Designing an antibody Fv against a THAP-type domain-containing protein from the TACK group

Target sequence (residues cited without a prefix): MGKVEKGITCSVLGCQESADRSMSLAKAKMSQDLDFDNSKKRVYLCRNHYKDWKKSSKEDRENERMRWN

Starting Fv (heavy chain H: and light chain L:, each numbered sequentially): VH: EVQLVESGGDLVKPGGSLKLSCAASGFTFSDYDMSWVRQTPDKRLEWVATIQNVLGYTYYPDSVKGRFTISRDNAKNTLYLQMSSLKSEDSAMYYCARGSSTTGIPFLYWGQGTLVTVSA VL: DIVMTQSPSSLTVTAGEKVTMSCTSSQSLLSKHTSIQKVTWYQQKPGQPPKVLIYWASNRYSGVPDRFTGSGSGTDFTLTISSVQAEDLAVYYCQNSDKKSSTFGGGTKLELK

The two are predicted to dock like this:
């Protein structure tokens, strides 16, 4: 997750805020609460939607840390 | 161009099981979330199940949770619905549906449906 | 679950009349950080699957005639047909289009005299 270039708009459908963070579509879809343009491989999130993503994806991110052993 | 063709609907007794299939063509199947929606004899529409394209997460309303399982085989461009413990209220026309990639419409394209009748 | 309630259950009108039908949700459908309200309207003609008319409460889907208008906010939504034509005979459904809990209204049947 790197810096987002200026002029990139949040990928949440209906949002026009500037993007602050980016992630893969797979990681973004760990949130069931947010709707994205699924035609793209990268998702860009504004600050508010990144906070929403963190909250709604928390359980799945914790489960992802589990390992087969 | 987009085509969805359901099959596997049948007459079954209460408590029985049935597996529905939906053959998809005209689009890259693996790029889309896929859903089942049913229409009961009184014309009510009810969402039944959705499976995510990327992580394979599945979602169900309480009315079918634990009894129905949605699955997909991306190599065969096919969506499935495994139904068990069938009840008379599950009698309906079952539609396969594909969403939109850009507008958030969950059921943009629909098949013609396959009929499931649950009767003693 | 969010309940979508449609009224009236049926309408009988003359071709050329303006028709308005309503859809009420049990909870507000306003989005947190956008103006998007996830309400979809469908038209279903006899023997056919439903077709999308309106998405996000007020956006006409591609190819939908201008006589169809979706409006409303929060819990109260309307579909208006400005001048009904014979091909508009159908059942109309509203839907809470949230992907976590997708629920449909009971439908409004439109008939011509």
């Amino acid at each position: 997750m790197g810096k987002v270039e200026k002029g990139i708009t949040c990928s949440v459908l209906g949002c026009q805020e500037s993007a602050d963070r980016s992630m893969s579509l797979a990681k973004a879809k760990m949130s069931q609460d947010l709707d994205f343009d699924n035609s793209k491989k990268r998702v860009y999130l504004c600050r508010n939607h990144y906070k929403d993503w963190k909250k709604s994806s928390k359980e799945d991110r914790e489960n992802e840390r589990m390992r087969w052993n | 161009e987009v085509q969805l063709v359901e099959s596997g609907g049948d007459l079954v007794k209460p408590g029985g099981s049935l597996k529905l299939s939906c053959a998809a063509s005209g689009f890259t199947f693996s790029d889309y979330d896929m859903s089942w929606v049913r229409q009961t004899p009184d014309k009510r529409l009810e969402w039944v199940a959705t499976i995510q394209n990327v992580l394979g997460y599945t979602y169900y309303p309480d009315s079918v949770k634990g009894r129905f399982t949605i699955s997909r085989d991306n190599a065969k461009n096919t969506l499935y619905l495994q139904m068990s413990s069938l009840k008379s209220e599950d009698s309906a026309m079952y539609y396969c549906a594909r969403g939109s990639s850009t507008t958030g419409i969950p059921f943009l394209y629909w098949g013609q449906g396959t009929l499931v009748t649950v009767s003693a | 679950d969010i309940v979508m309630t449609q009224s009236p259950s049926s309408l009988t009108v003359t071709a050329g009349e303006k028709v308005t039908m309503s859809c009420t949700s049990s909870q507000s459908l306003l989005s947190k950080h956008t103006s998007i309200q996830k309400v979809t309207w469908y038209q279903q003609k006899p023997g056919q699957p439903p077709k999308v008319l309106i998405y996000w409460a007020s956006n006409r889907y591609s190819g939908v005639p201008d006589r169809f208008t979706g409006s409303g906010s929060g819990t109260d939504f309307t579909l208006t047909i400005s001048s009904v034509q014979a091909e508009d005979l159908a059942v109309y459904y509203c839907q809470n289009s949230d992907k976590k809990s997708s629920t449909f209204g009971g439908g409004t049947k439109l008939e011509l005299k």

All structures and binding effects described here are computed, and none has been measured.

Round 1 changes S to G at position H:101 and G to N at position H:104, and the predicted verdict is destabilizing for binding. In CDR-H3, H:S101 makes a backbone-to-backbone hydrogen bond with the target's N38, while H:G104 grazes L13. The variant cannot be placed reliably on the target. Moving a glycine may upset the loop's shape, but either edit could be responsible.

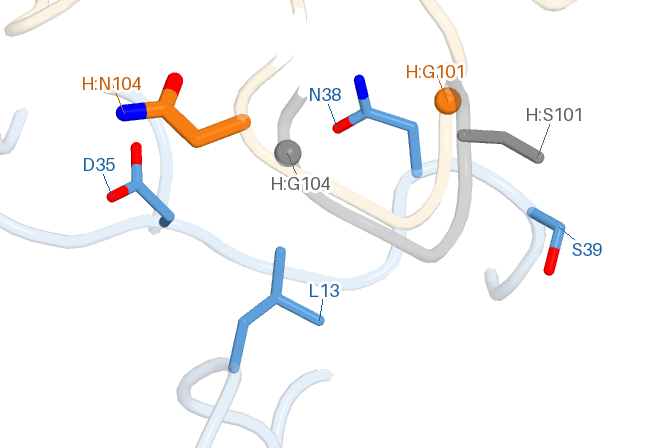
S to G at H:101 and G to N at H:104 near L13, D35, N38 and S39, with old side chains gray, new ones orange and target residues blue. Only one of the repeated predictions is pictured each time, with dashes for its possible hydrogen bonds; the description keeps to bonds found in a majority of the models.

With K to H at position L:32 and K to R at position L:99 in round 2, the modelled complex seems more tightly bound. In CDR-L1, where the lysine had no stable partner, L:H32 bonds to H49 through its backbone and takes over the hydrogen bond to D52 from L:H33. In CDR-L3, L:R99 only brushes Q32 and L34, losing the lysine's contacts there and its salt bridge to D35. The histidine looks the likelier contributor, though it is not tested alone. Both edits enter the baseline.

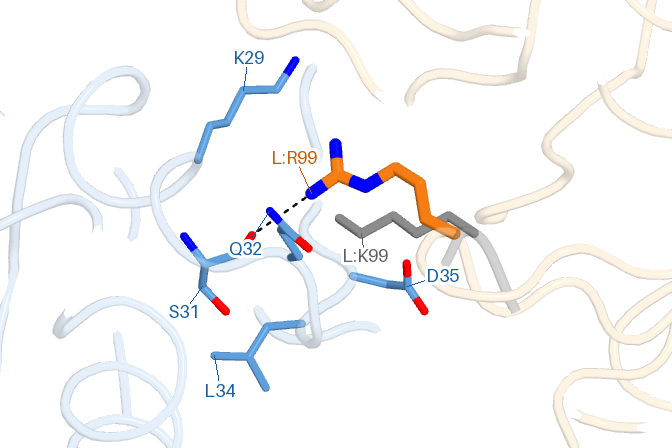
K to R at L:99, with the target's K29, Q32, L34 and D35.

Round 3 brings L to V at position H:55 and H to Y at position L:33, with no predicted difference to complex formation. The shorter CDR-H2 side chain trades M30 for K29. The tyrosine leaves N48 to lie against D33, L34 and D52, bonding to H49 through its backbone. L:H32 loses its own H49 bond and H:Q52 lets go of K29, so gains and losses may cancel.

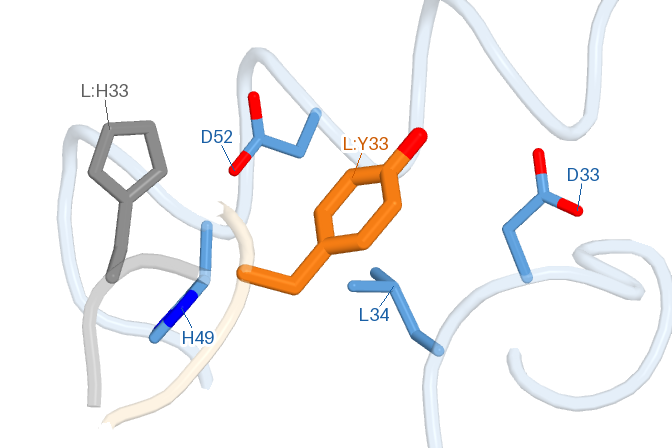
H to Y at L:33 among D33, L34, H49 and D52, with the old binder superposed on the new pose.

With K to I at position L:38 in round 4, the binder is predicted to rank below the baseline. This CDR-L1 lysine forms a salt bridge with D35, in an acidic target loop. Isoleucine cannot pair with a carboxylate and finds no lasting contact, and L:I36 also comes off L13. The positive charge appears to matter.

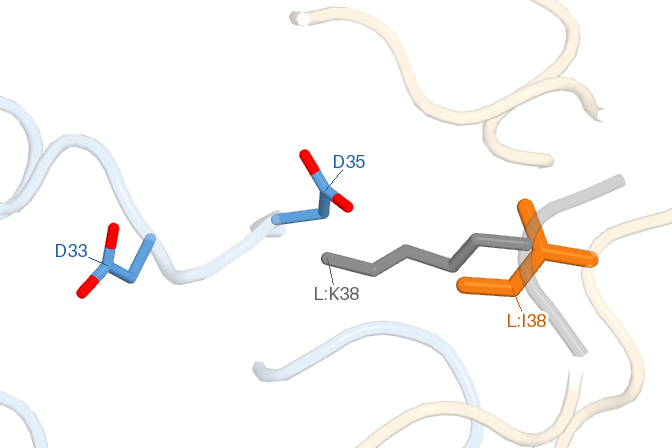
K to I at L:38, beside the target's D33 and D35.

When round 5 applies S to Q at position H:101 and H to Y at position L:32, predicted binding holds steady. Glutamine keeps the backbone bond to N38 and extends the packing to S39. The tyrosine loses both of the histidine's hydrogen bonds, but L:H33 picks up D52 again, which may cushion the loss.

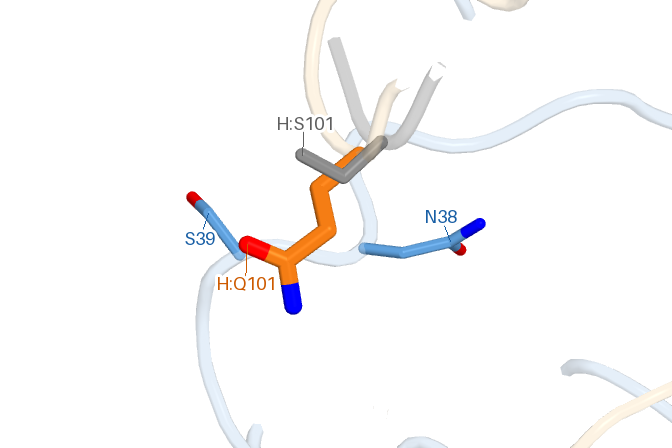
S to Q at H:101, with the target's N38 and S39.

For round 6, Y to L at position H:59 and H to Y at position L:33, the computed verdict is neutral. Leucine scarcely reaches Q32, on which the ring had rested. L:Y33 again spreads over D33, L34 and D52, and again its backbone bond to H49 replaces that of L:H32. This looks like a redistribution of contacts.

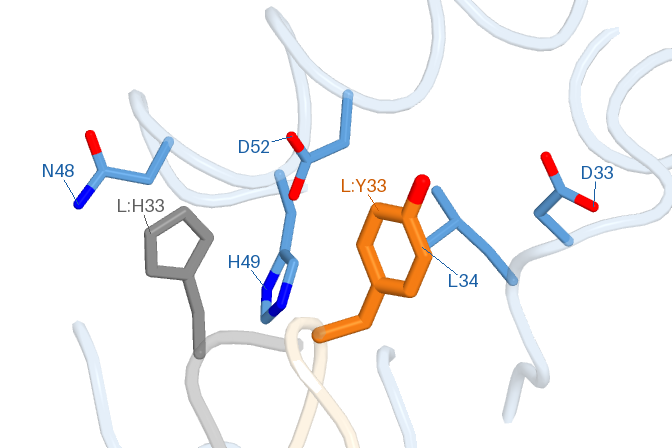
H to Y at L:33, with the target's D33, L34, N48, H49 and D52.

Round 7 changes Q to D at position H:52 and V to L at position L:39, which is predicted to be neutral for binding. H:Q52, in CDR-H2, lies against K29 and bonds to its backbone, whereas the shorter aspartate hardly meets it. Neither residue at L:39 engages the target. Packing on M30 and D60 also slips, so the contacts do not explain the tie.

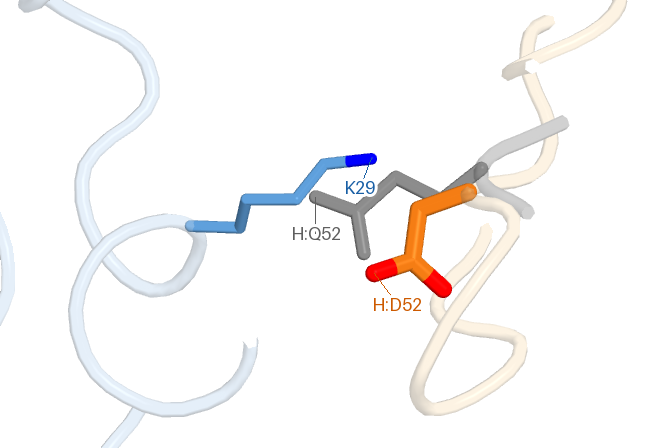
Q to D at H:52, next to the target's K29.

With K to P at position L:100 in round 8, the modelled complex seems more loosely bound. This CDR-L3 lysine lies along Q32 and D33 and forms a salt bridge with the latter. Proline has neither the reach nor the charge, and just grazes Q32. L:D98 also ends up near D35, probably adding repulsion.

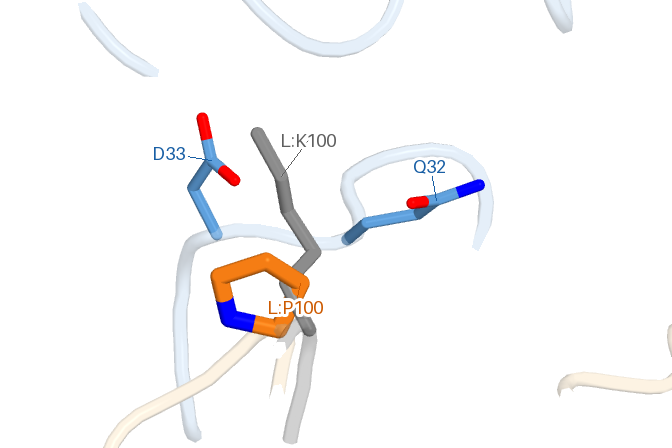
K to P at L:100, with the target's Q32 and D33.

Round 9 brings D to P at position H:33 and Y to R at position H:57, and the predicted consequence is a large loss. No dependable pose emerges. The edits remove the CDR-H1 salt bridge to K29 and the ring that rests on D60. Arginine might in principle pair with D60, but its effect cannot be separated from the proline's.

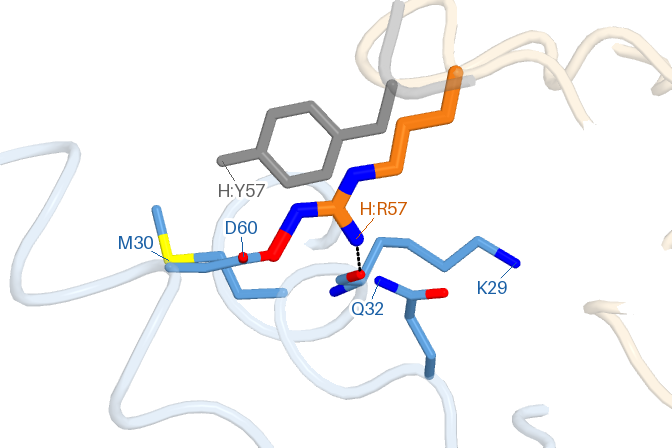
Y to R at H:57, with the target's K29, M30, Q32 and D60.

With D to G at position H:33 and K to D at position L:100 in round 10, the predicted binder ranks far below the baseline. Again the pose is uncertain. Two salt bridges are removed, and an acid now sits where a lysine faced the target's D33. Both large losses involve replacing H:D33, which suggests that it anchors K29, although it is never changed alone.

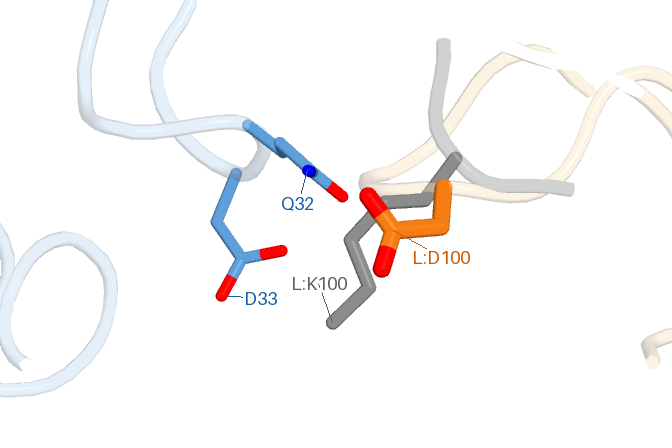
K to D at L:100 near Q32 and D33, with the variant superposed on the earlier design's pose.

When round 11 applies Q to D at position H:52 and S to I at position H:101, the hold on the target is expected to stay about the same. This time the aspartate forms a salt bridge with K29 in place of the backbone bond, perhaps adding little because H:D33 already serves that charge. Isoleucine packs against N38 and S39 and preserves the N38 bond, which needs no particular side chain.

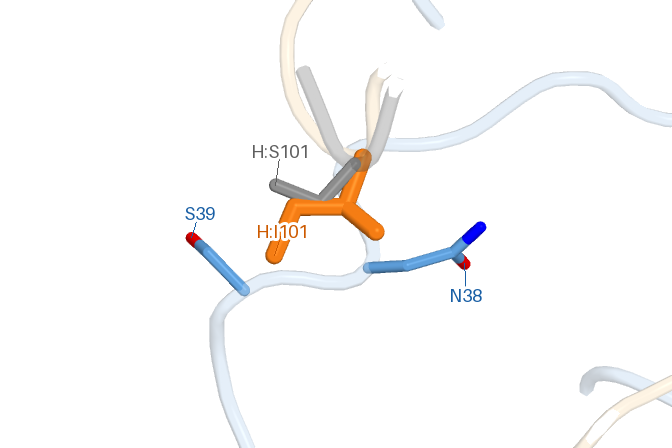
S to I at H:101, with the target's N38 and S39.

For round 12, L to I at position H:55, the computed verdict is neutral. Isoleucine keeps M30 and adds A26, one helical turn away. This small hydrophobic patch seems to accept either aliphatic shape.

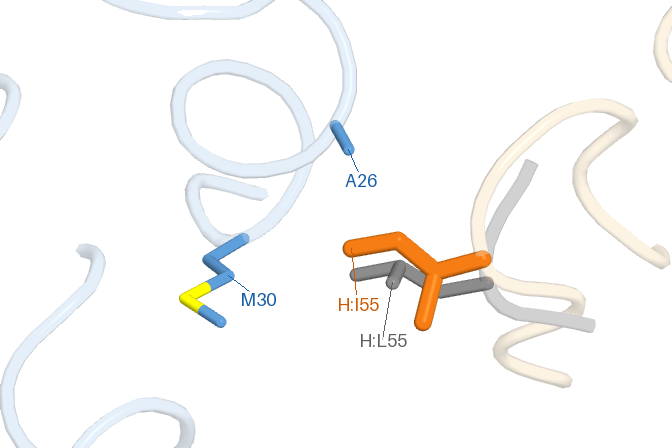
L to I at H:55, against the target's A26 and M30.

Round 13 changes Y to W at position H:57, and the predicted verdict is stabilizing. The tyrosine packs only against D60, while the indole spans M30, D60, R61 and E64. Its broader face probably helps by covering the methionine along with the neighboring helical surface. H:T58 also gains a hydrogen bond to R67, and L:K100 a salt bridge to D60. The tryptophan joins the baseline.

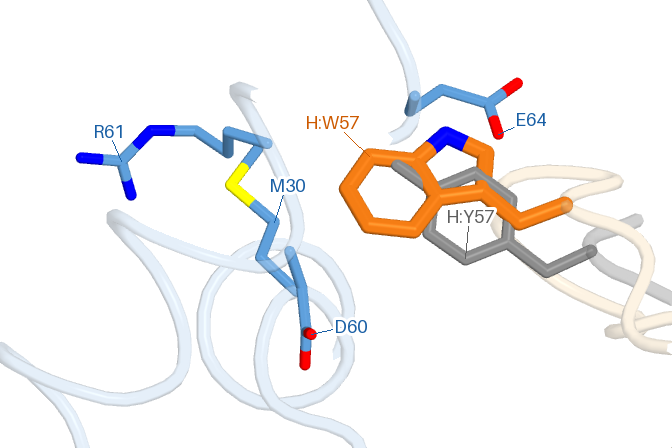
Y to W at H:57, with the target's M30, D60, R61 and E64.

With Y to F at position H:59 and H to Y at position L:32 in round 14, the modelled complex seems less tightly bound. Phenylalanine still packs against Q32 but lacks the hydroxyl for the hydrogen bond that H:Y59 now makes there. L:Y32 gives up H49 and D52, and unlike in round 5, L:H33 does not step in. Either loss could account for the drop.

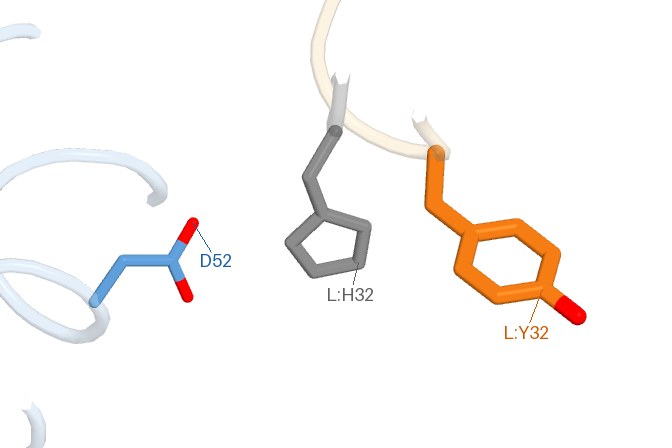
H to Y at L:32, near the target's D52.

Round 15 brings Q to L at position H:52 and S to N at position H:101, for a predicted gain in complex formation. Leucine gives up the bond to the K29 backbone and only skims K29 and Q32. Asparagine keeps the N38 bond and adds packing against S39, but so did glutamine and isoleucine in rounds that tied. With the H:T58 bond to R67 also gone, the contacts do not explain the gain. Both edits are carried forward.

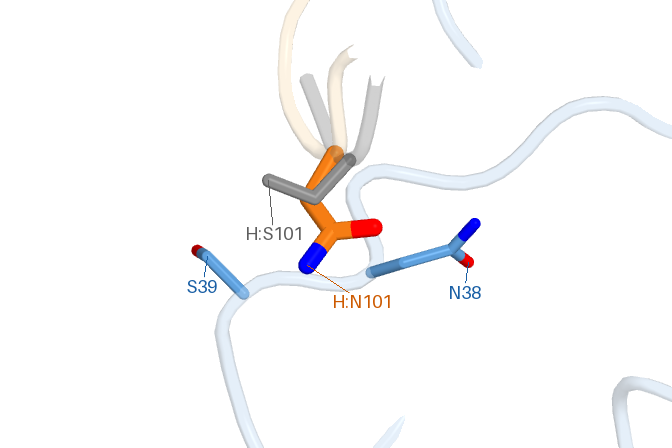
S to N at H:101, with the target's N38 and S39.

With R to L at position L:99 in round 16, the binder is predicted to rank alongside the baseline. The arginine by now forms a salt bridge with D35, whereas leucine makes no consistent contact. That charge may be dispensable because L:K38 also pairs with D35, and L:K100 gains a bond to the S31 backbone.

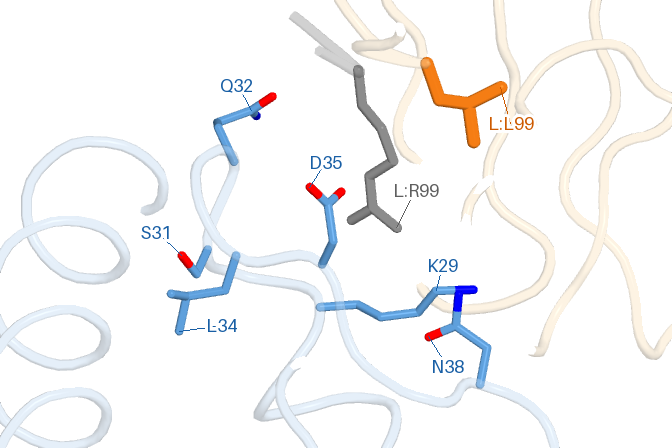
R to L at L:99, with the target's S31, Q32, L34 and D35.

When round 17 applies L to Y at position H:55 and T to I at position H:102, predicted binding weakens. Tyrosine keeps A26 and M30 but loses the leucine's contact with K29. Isoleucine, like threonine, only brushes L13, D37 and S39, while H:N101 comes away from S39. The ring may be too bulky, or the isoleucine may disturb CDR-H3.

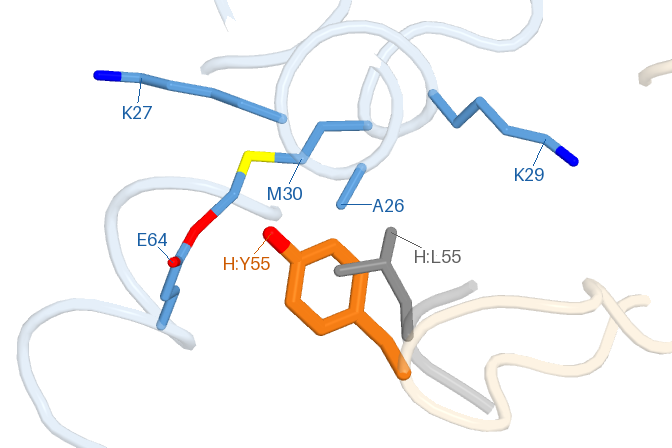
L to Y at H:55, with the target's A26, K29, M30 and E64.

For round 18, H to T at position L:32, the computed verdict is neutral. Threonine retains the backbone bond to H49, and L:H33 resumes the hydrogen bond to D52. Either of the two adjacent positions can apparently serve that aspartate.

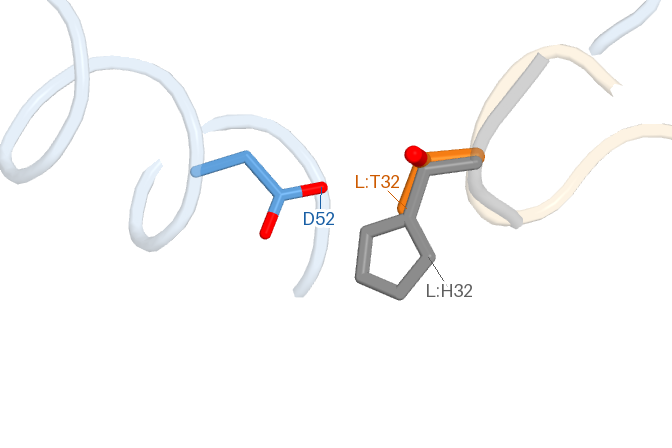
H to T at L:32, near the target's D52.

The best design is the round 15 baseline, carrying H:L52, H:W57, H:N101, L:H32 and L:R99. It is predicted to bind far better than the start, with moderate confidence in the modelled interface.

Final sequence: VH: EVQLVESGGDLVKPGGSLKLSCAASGFTFSDYDMSWVRQTPDKRLEWVATILNVLGWTYYPDSVKGRFTISRDNAKNTLYLQMSSLKSEDSAMYYCARGSNTTGIPFLYWGQGTLVTVSA VL: DIVMTQSPSSLTVTAGEKVTMSCTSSQSLLSHHTSIQKVTWYQQKPGQPPKVLIYWASNRYSGVPDRFTGSGSGTDFTLTISSVQAEDLAVYYCQNSDRKSSTFGGGTKLELK

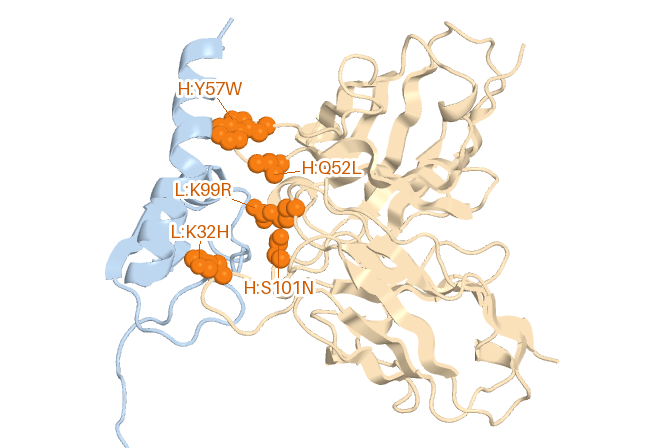
The final complex, with the target pale blue, the binder pale orange and the side chains that differ from the start as orange spheres.

Against this target, the predictions favor complementary charges: lysines at L:38 and L:100 for the target's D35 and D33 and, on less direct evidence, an acid at H:33 for K29. They favor a broad aromatic at H:57 over M30, D60 and E64, and an aliphatic residue at H:55 on the A26 to M30 helix. The best design also keeps H:Y59 on Q32, a hydrogen bond to D52 from L:32 or L:33, backbone pairing between H:101 and N38, and L:I36 and L:W56 against L13. There is latitude at H:52, H:101 and L:99, and H:L52 and H:N101 earn credit only as a pair. The predictions argue against removing either key lysine or placing an acid opposite the target's acidic loop. From paired edits alone, they also counsel caution about replacing H:D33, moving glycines in CDR-H3 or putting a bulky ring at H:55.